A nanobody against a methylated-DNA-[protein]-cysteine S-methyltransferase DNA binding domain

A helical tyrosine, offering both a ring to pack against and a hydroxyl for hydrogen bonding, marks this site. The target is an Actinomycetes protein containing a methylated-DNA-[protein]-cysteine S-methyltransferase DNA binding domain. All structures and changes in binding described here are predictions, not measurements.

Target: MADALPPLVEAVLDVVEAIPPGRVMSYGQIGELVGVGPRRVGNVMSTYGALMPWWRVVRADGRLATGHEQRALQHLQSERTALVSGGFRVDMALARHIPA

Starting nanobody: QVQLVESGGGSVQAGGSLRLSCAASGRTDGINLVAWFRQAPGKERENVAVIFLDSGKAYYAESVKGRFTISRDNAKNTVYLQMNSLKPEDTAVYYCAAIDVAKNLEYGLGGAAYWGQGTQVTVSS

Folding the sequences together gives this model.
Amino acid sequence: MADALPPLVEAVLDVVEAIPPGRVMSYGQIGELVGVGPRRVGNVMSTYGALMPWWRVVRADGRLATGHEQRALQHLQSERTALVSGGFRVDMALARHIPA
Amino acid sequence: QVQLVESGGGSVQAGGSLRLSCAASGRTDGINLVAWFRQAPGKERENVAVIFLDSGKAYYAESVKGRFTISRDNAKNTVYLQMNSLKPEDTAVYYCAAIDVAKNLEYGLGGAAYWGQGTQVTVSS
């Protein structure tokens, strides 16, 4: 597991790349798919996520990527992602992506 | 401990091609990812492409998908960026960065990335 750090990063990036516009996944969802906790997914995203649709990765309660909320909101609005008004928050009931 | 030298930059007409090289020397053990970045005047540096050296898996910014290809030759400790269908918007200084993924995840950015000096790419219309 620990000796597979580059494959772990690749796995996280592959999951994120496949999230469709208008949909999101939580750090925890991604972590369950790749076998790590949500904090490790967050570290991978903050470090390597720039080429990916990083705005589509949100907290479990729908809150947007910390420190990037305004930029993430612009992307999500352009993709017509379901949002909860007033709070920089995705409506997870409507927008959560469940990979096949 | 790792020295990176970019080469292959220059001037080209729109629609043309260039191939950049990033040659690594020194202690390259532990380096498992190479990235290309670019920075145009007055703009922030942006990630263009990354390649994982062991798997050869590559990822691209949306703005260059289908036009740029990153590749590696591990025997020569060299990574390439083939840039086709160049546009004036691609004009920038291009930098390569070599990254130790394990240290980068443990210590964060900066502490585990080595940068080249950059090579200028100019695309005229």
């Amino acid at each position: 597991m620990a000796d597979a750090l580059p494959p772990l990063v690749e796995a996280v990036l592959d999951v994120v790349e496949a999230i469709p516009p208008g949909r999101v996944m939580s750090y925890g969802q991604i972590g369950e798919l790749v076998g790590v906790g949500p904090r490790r997914v967050g570290n991978v995203m903050s470090t390597y996520g720039a080429l990916m649709p990083w705005w589509r990765v949100v907290r479990a309660d729908g809150r947007l990527a910390t420190g990037h909320e305004q930029r993430a909101l612009q992307h999500l609005q352009s993709e017509r992602t379901a949002l909860v008004s007033g709070g920089f928050r995705v409506d997870m009931a409507l927008a959560r992506h469940i990979p096949a | 401990q790792v020295q990176l030298v970019e080469s292959g930059g220059g001037s080209v007409q729109a629609g043309g091609s260039l191939r950049l090289s990033c040659a690594a020397s020194g202690r390259t053990d532990g380096i498992n990812l190479v990235a290309w970045f670019r920075q145009a005047p007055g703009k922030e540096r942006e990630n263009v492409a990354v390649i994982f050296l062991d798997s050869g898996k590559a990822y691209y910014a949306e703005s260059v998908k289908g036009r740029f290809t990153i590749s590696r030759d591990n025997a020569k400790n060299t990574v390439y960026l083939q840039m086709n269908s160049l546009k004036p918007e691609d004009t920038a200084v291009y930098y390569c960065a070599a990254i130790d993924v394990a240290k980068n995840l443990e210590y964060g950015l900066g502490g585990a990335a080595y940068w080249g000096q950059g090579t200028q790419v100019t695309v005229s219309s």

Numbering is sequential along each chain, not by an antibody scheme. The tyrosine is target Y48, met by the binder's CDR1 and CDR3. CDR2 lies along a target helix bearing P6, V9, E10, L13 and D14. Each candidate is compared with the parent, the best design so far, and edits always name binder residues.

The first candidate is F52N/V101F/L109Y. F52 in CDR2 packs on target P6, V9 and E10; in CDR3, V101 meets target L5 and Y48, while L109 grazes target T47. The candidate is far less likely to bind, by the model. No reliable pose emerges, and the edits cannot be judged separately.

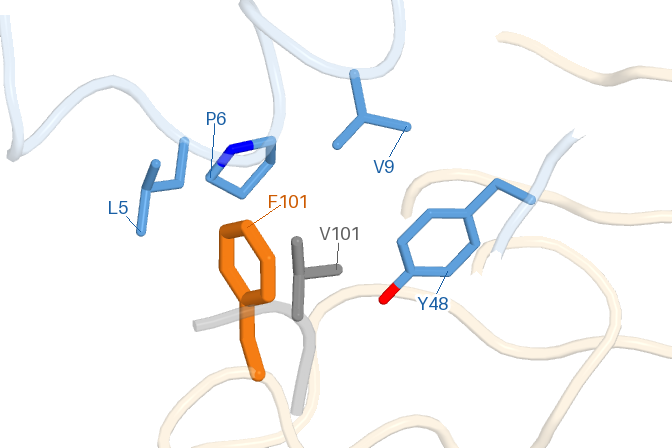
V101F laid onto the parent's pose near target L5, P6, V9 and Y48, with the old side chain gray, the new orange and target residues blue. Each close-up shows one of several predicted models, with close polar atoms joined by dashes; the text follows the consensus of the predictions, so the two can differ.

I99L changes a CDR3 residue that only brushes target Y48. It is predicted to be neutral, and the parent stays. Leucine makes no lasting contact, but there is little to lose.

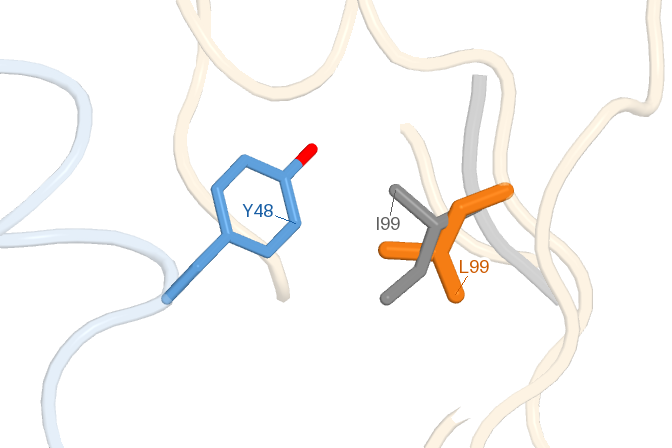
I99L near target Y48.

N32D alters a CDR1 residue resting on target P6. The candidate ranks higher and becomes the parent. Aspartate still rests on P6, while binder V101, N104 and L105 stop packing on target Y48. The contacts do not explain the gain, though the new charge may suit the start of the target helix.

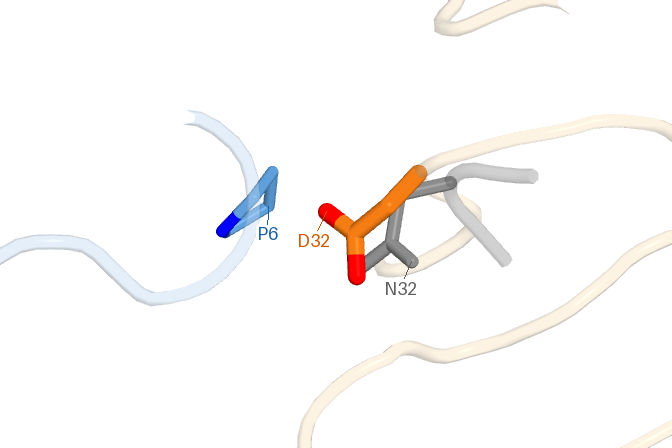
N32D beside target P6.

I99T puts a polar side chain at the position skimming target Y48. The ranking hardly moves, and the edit is dropped. Threonine also skims Y48, and binder V101 and L105 regain that ring. Position 99 seems peripheral.

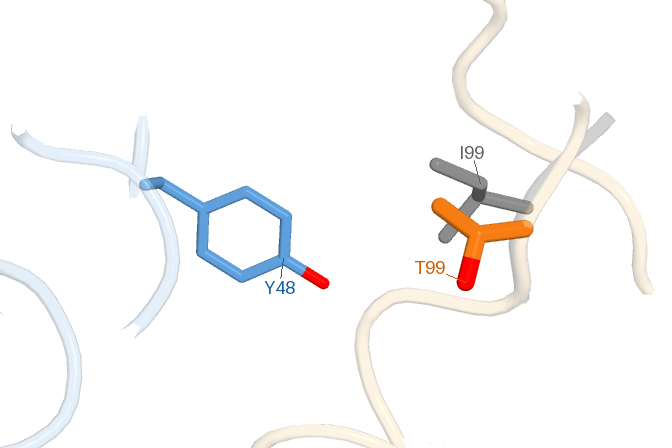
I99T near target Y48.

L33K replaces a CDR1 leucine packed against target Y48. It is predicted to be strongly deleterious. Lysine still reaches Y48, but the pose shifts and binder D32 and F52 leave target P6. A charge is probably hard to accommodate in this nonpolar contact.

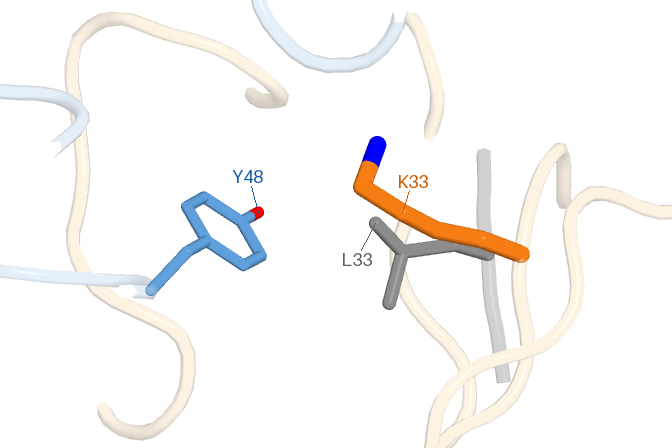
L33K beside target Y48.

D32E lengthens the acid on target P6 by a methylene. The candidate ranks far lower. Glutamate keeps P6, but binder K65 loses its salt bridge to target E17, and binder Y59 its hydrogen bond to the target E10 backbone. Since the charge is unchanged, length is the likely problem.

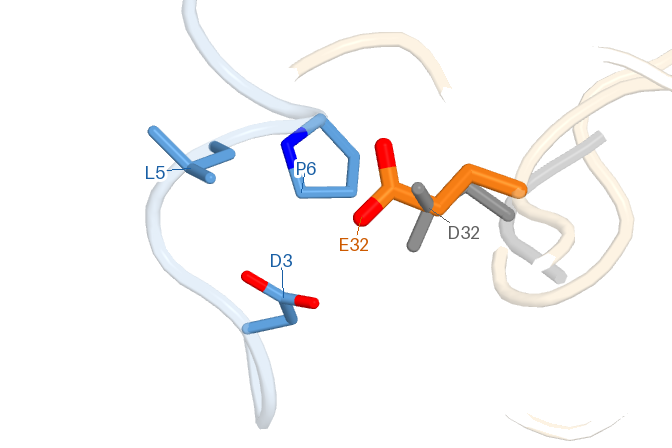
D32E near target D3, L5 and P6.

N104Y enlarges a CDR3 residue that hydrogen-bonds to target Y48. Binding is predicted to be much weaker. The tyrosine packs on target V9, V44, T47 and Y48 and hydrogen-bonds to T47 and the N43 backbone. However, the bond to Y48 goes, binder L33 leaves that ring, and binder D32 and F52 leave target P6. The bulky ring apparently gains its contacts at its neighbours' expense.

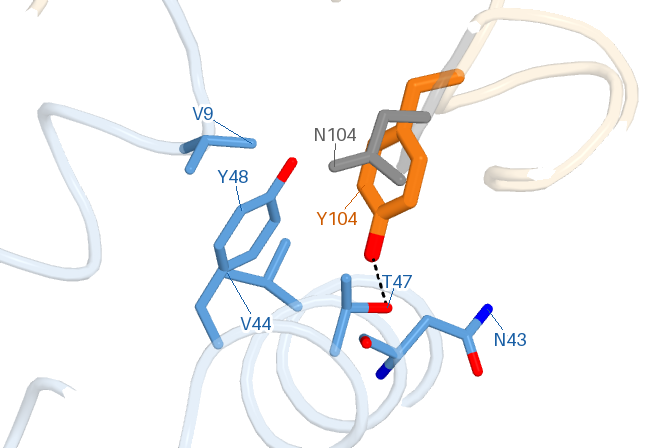
N104Y, with the parent laid onto the new pose, among target V9, N43, V44, T47 and Y48.

L105P edits the CDR3 leucine covering target L5, N43 and V44. This candidate is less likely to bind, by the model. Proline has no stable contact, and binder N104 loses its bond to target Y48. Shorter reach and a constrained backbone may both contribute.

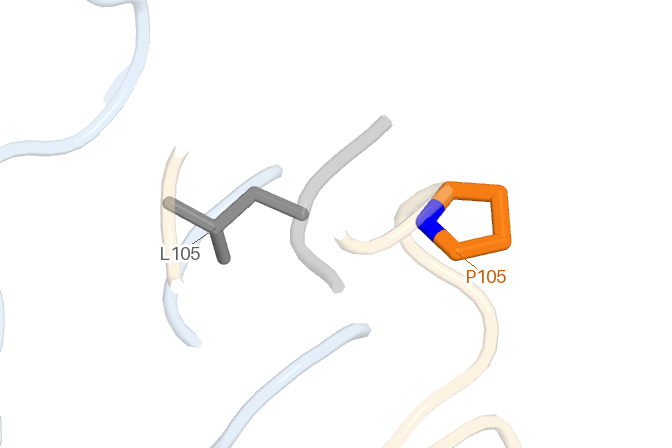
L105P, with the parent laid onto the new pose and no target residue close enough to draw.

Y59N/V101W/N104Y spans CDR2 and CDR3. Y59 packs on target L13, D14 and M52 and hydrogen-bonds to D14 and the E10 backbone; V101 meets target L5 and P6; N104 bonds to target Y48. The combination ranks far lower and has no dependable pose. N104Y is already costly alone, so the other edits remain unjudged.

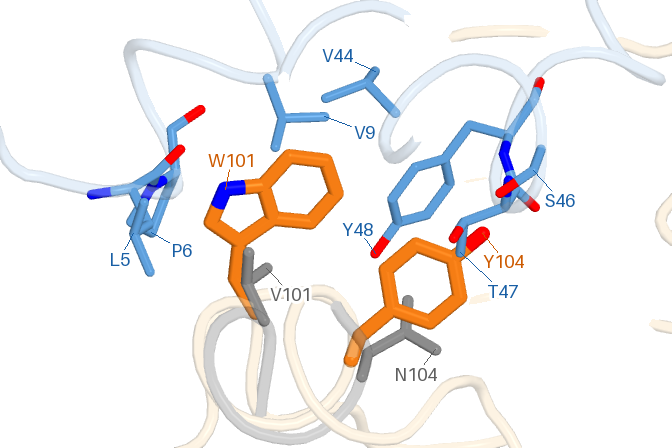
V101W/N104Y laid onto the parent's pose near target L5, P6, V9, V44, T47 and Y48.

F52L removes the ring lying over target P6, V9 and E10. It is predicted to be neutral and is not kept. Leucine holds only P6, and binder S55 and Y59 lose their bonds to target E10. New contacts may compensate, including binder V50 on target Y48 and a bond from binder N47 to the target T47 backbone.

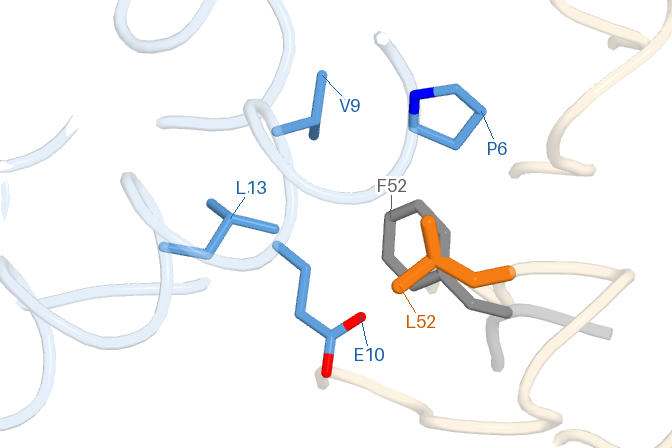
F52L near target P6, V9, E10 and L13.

L109F changes a CDR3 leucine with no steady contact in this parent. The candidate is predicted to bind more tightly and is carried forward. Phenylalanine packs on target T47 and Y48, and binder F52 now reaches target L13. The larger side chain probably covers surface that leucine reaches poorly.

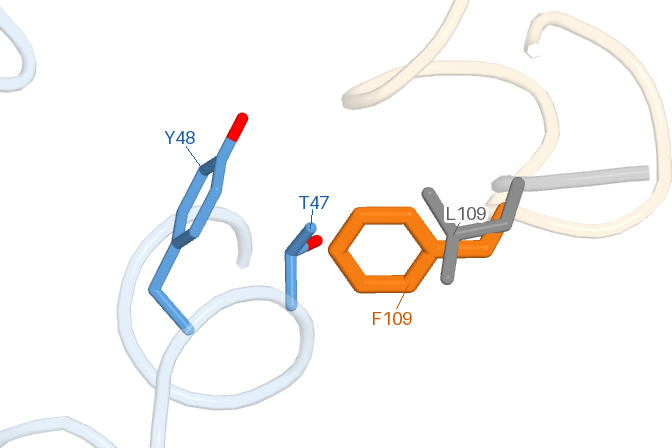
L109F beside target T47 and Y48.

Next comes F52L/S55N/F109L. F52 spans target P6, V9, E10 and L13, S55 in CDR2 hydrogen-bonds to E10, and F109 covers target T47 and Y48. The candidate ranks lower. Asparagine keeps the bond, but L52 packs only on E10 and L109 merely grazes T47. Undoing L109F plausibly accounts for part of the loss.

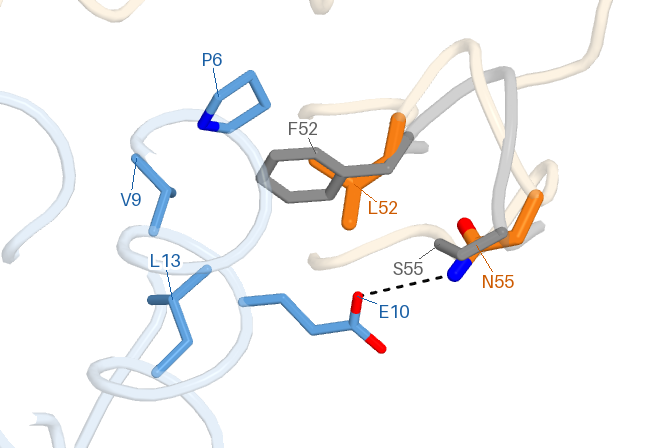
F52L/S55N near target P6, V9, E10 and L13.

F52Y adds a hydroxyl to the ring on target P6, V9, E10 and L13. The model makes binding far less likely and finds no trustworthy pose. Given that the smaller leucine is tolerated earlier, this spot may lack room or a partner for the hydroxyl.

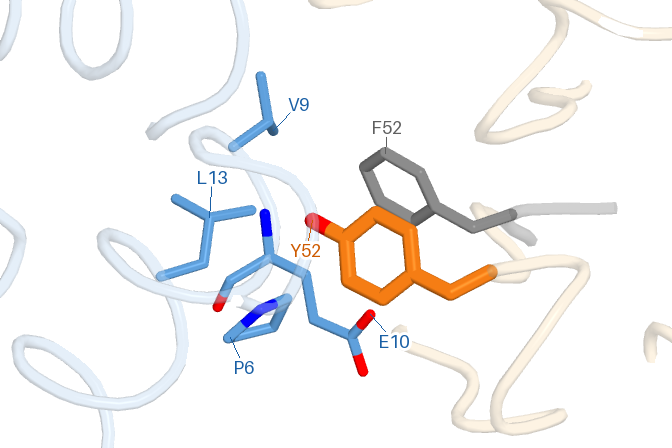
F52Y near target P6, V9, E10 and L13.

D32N/F52M/F109L alters the contact with target P6, the ring along that same helix, and the ring on target T47 and Y48. It is predicted to bind more weakly. N32 keeps P6, methionine meets only target V9 and E10, and L109 keeps only T47. With N32D and L109F both reversed, methionine's own effect is unknown.

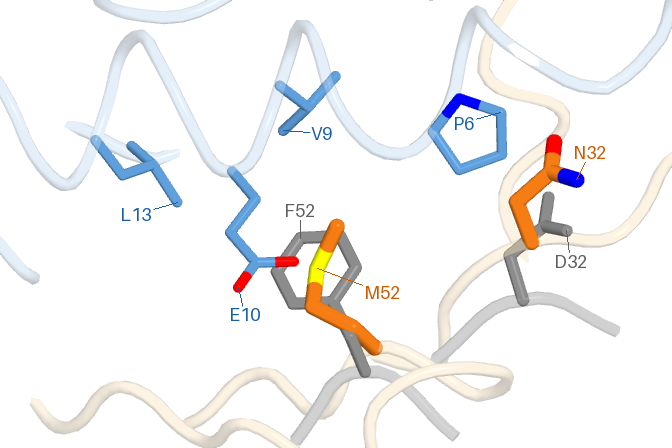
D32N/F52M near target P6, V9, E10 and L13.

D32E returns, now in the parent carrying F109, where aspartate still sits on target P6. The edit is predicted to be strongly deleterious here too. Glutamate retains P6, but binder V101 loses it, as before, and binder F52 leaves target L13. This again suggests a need for a short side chain.

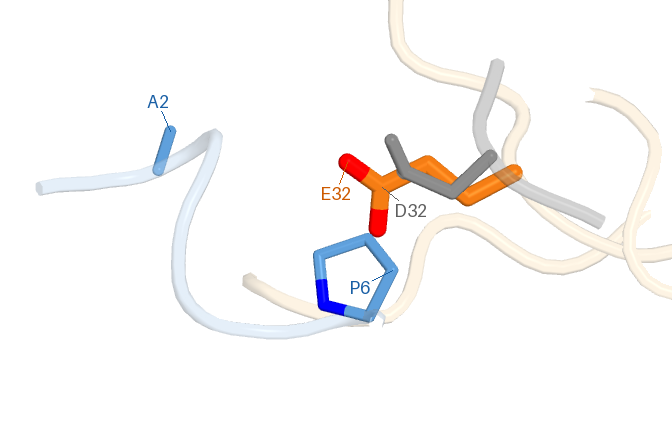
D32E near target A2 and P6.

In F52Y/Y59F/A102W, F52 starts on target P6, V9, E10 and L13. Y59 packs on target L13, D14 and L51 while bonding to D14 and the E10 backbone, and A102 in CDR3 brushes target L5. The candidate ranks far lower, with no reliable pose. F52Y alone could explain this, so the value of the Y59 hydroxyl is unresolved.

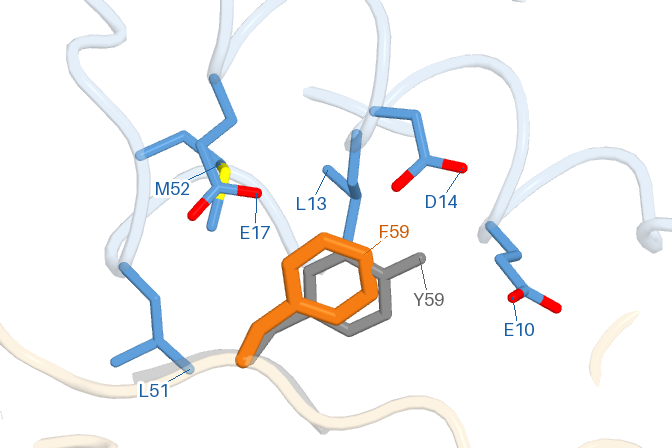
Y59F near target E10, L13, D14, E17, L51 and M52.

G30S/N104S/A113G combines edits at G30 in CDR1 and A113 in CDR3, neither in steady contact, with one at N104, which bonds to target Y48. The candidate is more likely to bind, by the model, and becomes the parent. Serine 104 keeps the bond, binder L105 regains target L5 and Y48, and positions 30 and 113 still make no lasting contact. A smaller residue may let CDR3 settle closer, but no edit can be credited alone.

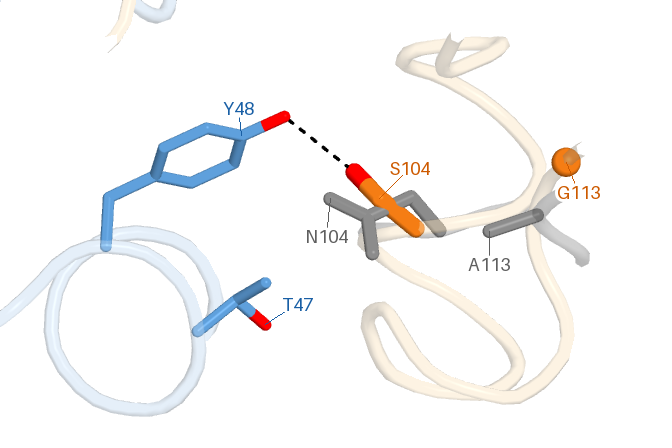
N104S/A113G with target T47 and Y48.

The best design overall carries G30S/N32D/N104S/L109F/A113G. It ranks far higher than the start, and its interface is predicted with confidence.

Final nanobody: QVQLVESGGGSVQAGGSLRLSCAASGRTDSIDLVAWFRQAPGKERENVAVIFLDSGKAYYAESVKGRFTISRDNAKNTVYLQMNSLKPEDTAVYYCAAIDVAKSLEYGFGGAGYWGQGTQVTVSS

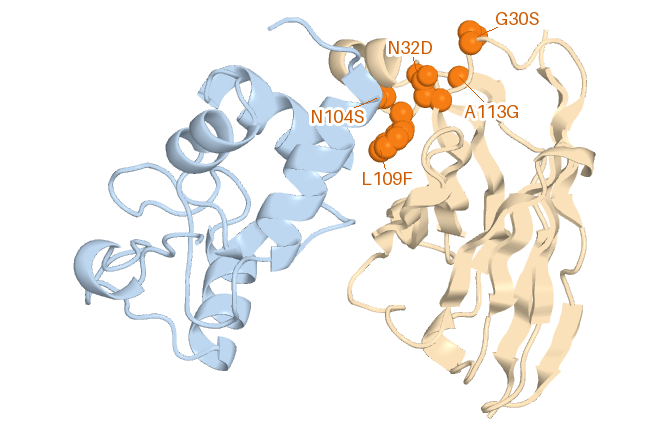
The final complex, target pale blue and binder pale orange, with side chains that differ from the start as orange spheres.

The predictions favor surrounding target Y48 with nonpolar binder side chains, L33, L105 and F109, while a small polar residue at 104 hydrogen-bonds to it. On the helix beginning near target P6, they favor a short acid at binder 32 and a hydrophobic residue at 52, with phenylalanine retained and leucine tolerated. Binder S55, K57, Y59 and K65 supply hydrogen bonds and salt bridges to target E10, D14 and E17, and binder V101 covers target L5 and P6, though none is tested alone. The predictions disfavor glutamate at 32, lysine at 33, tyrosine at 52 or 104, and proline at 105. Added bulk is favored at 109, where it reaches target T47 and Y48 while the main interface holds.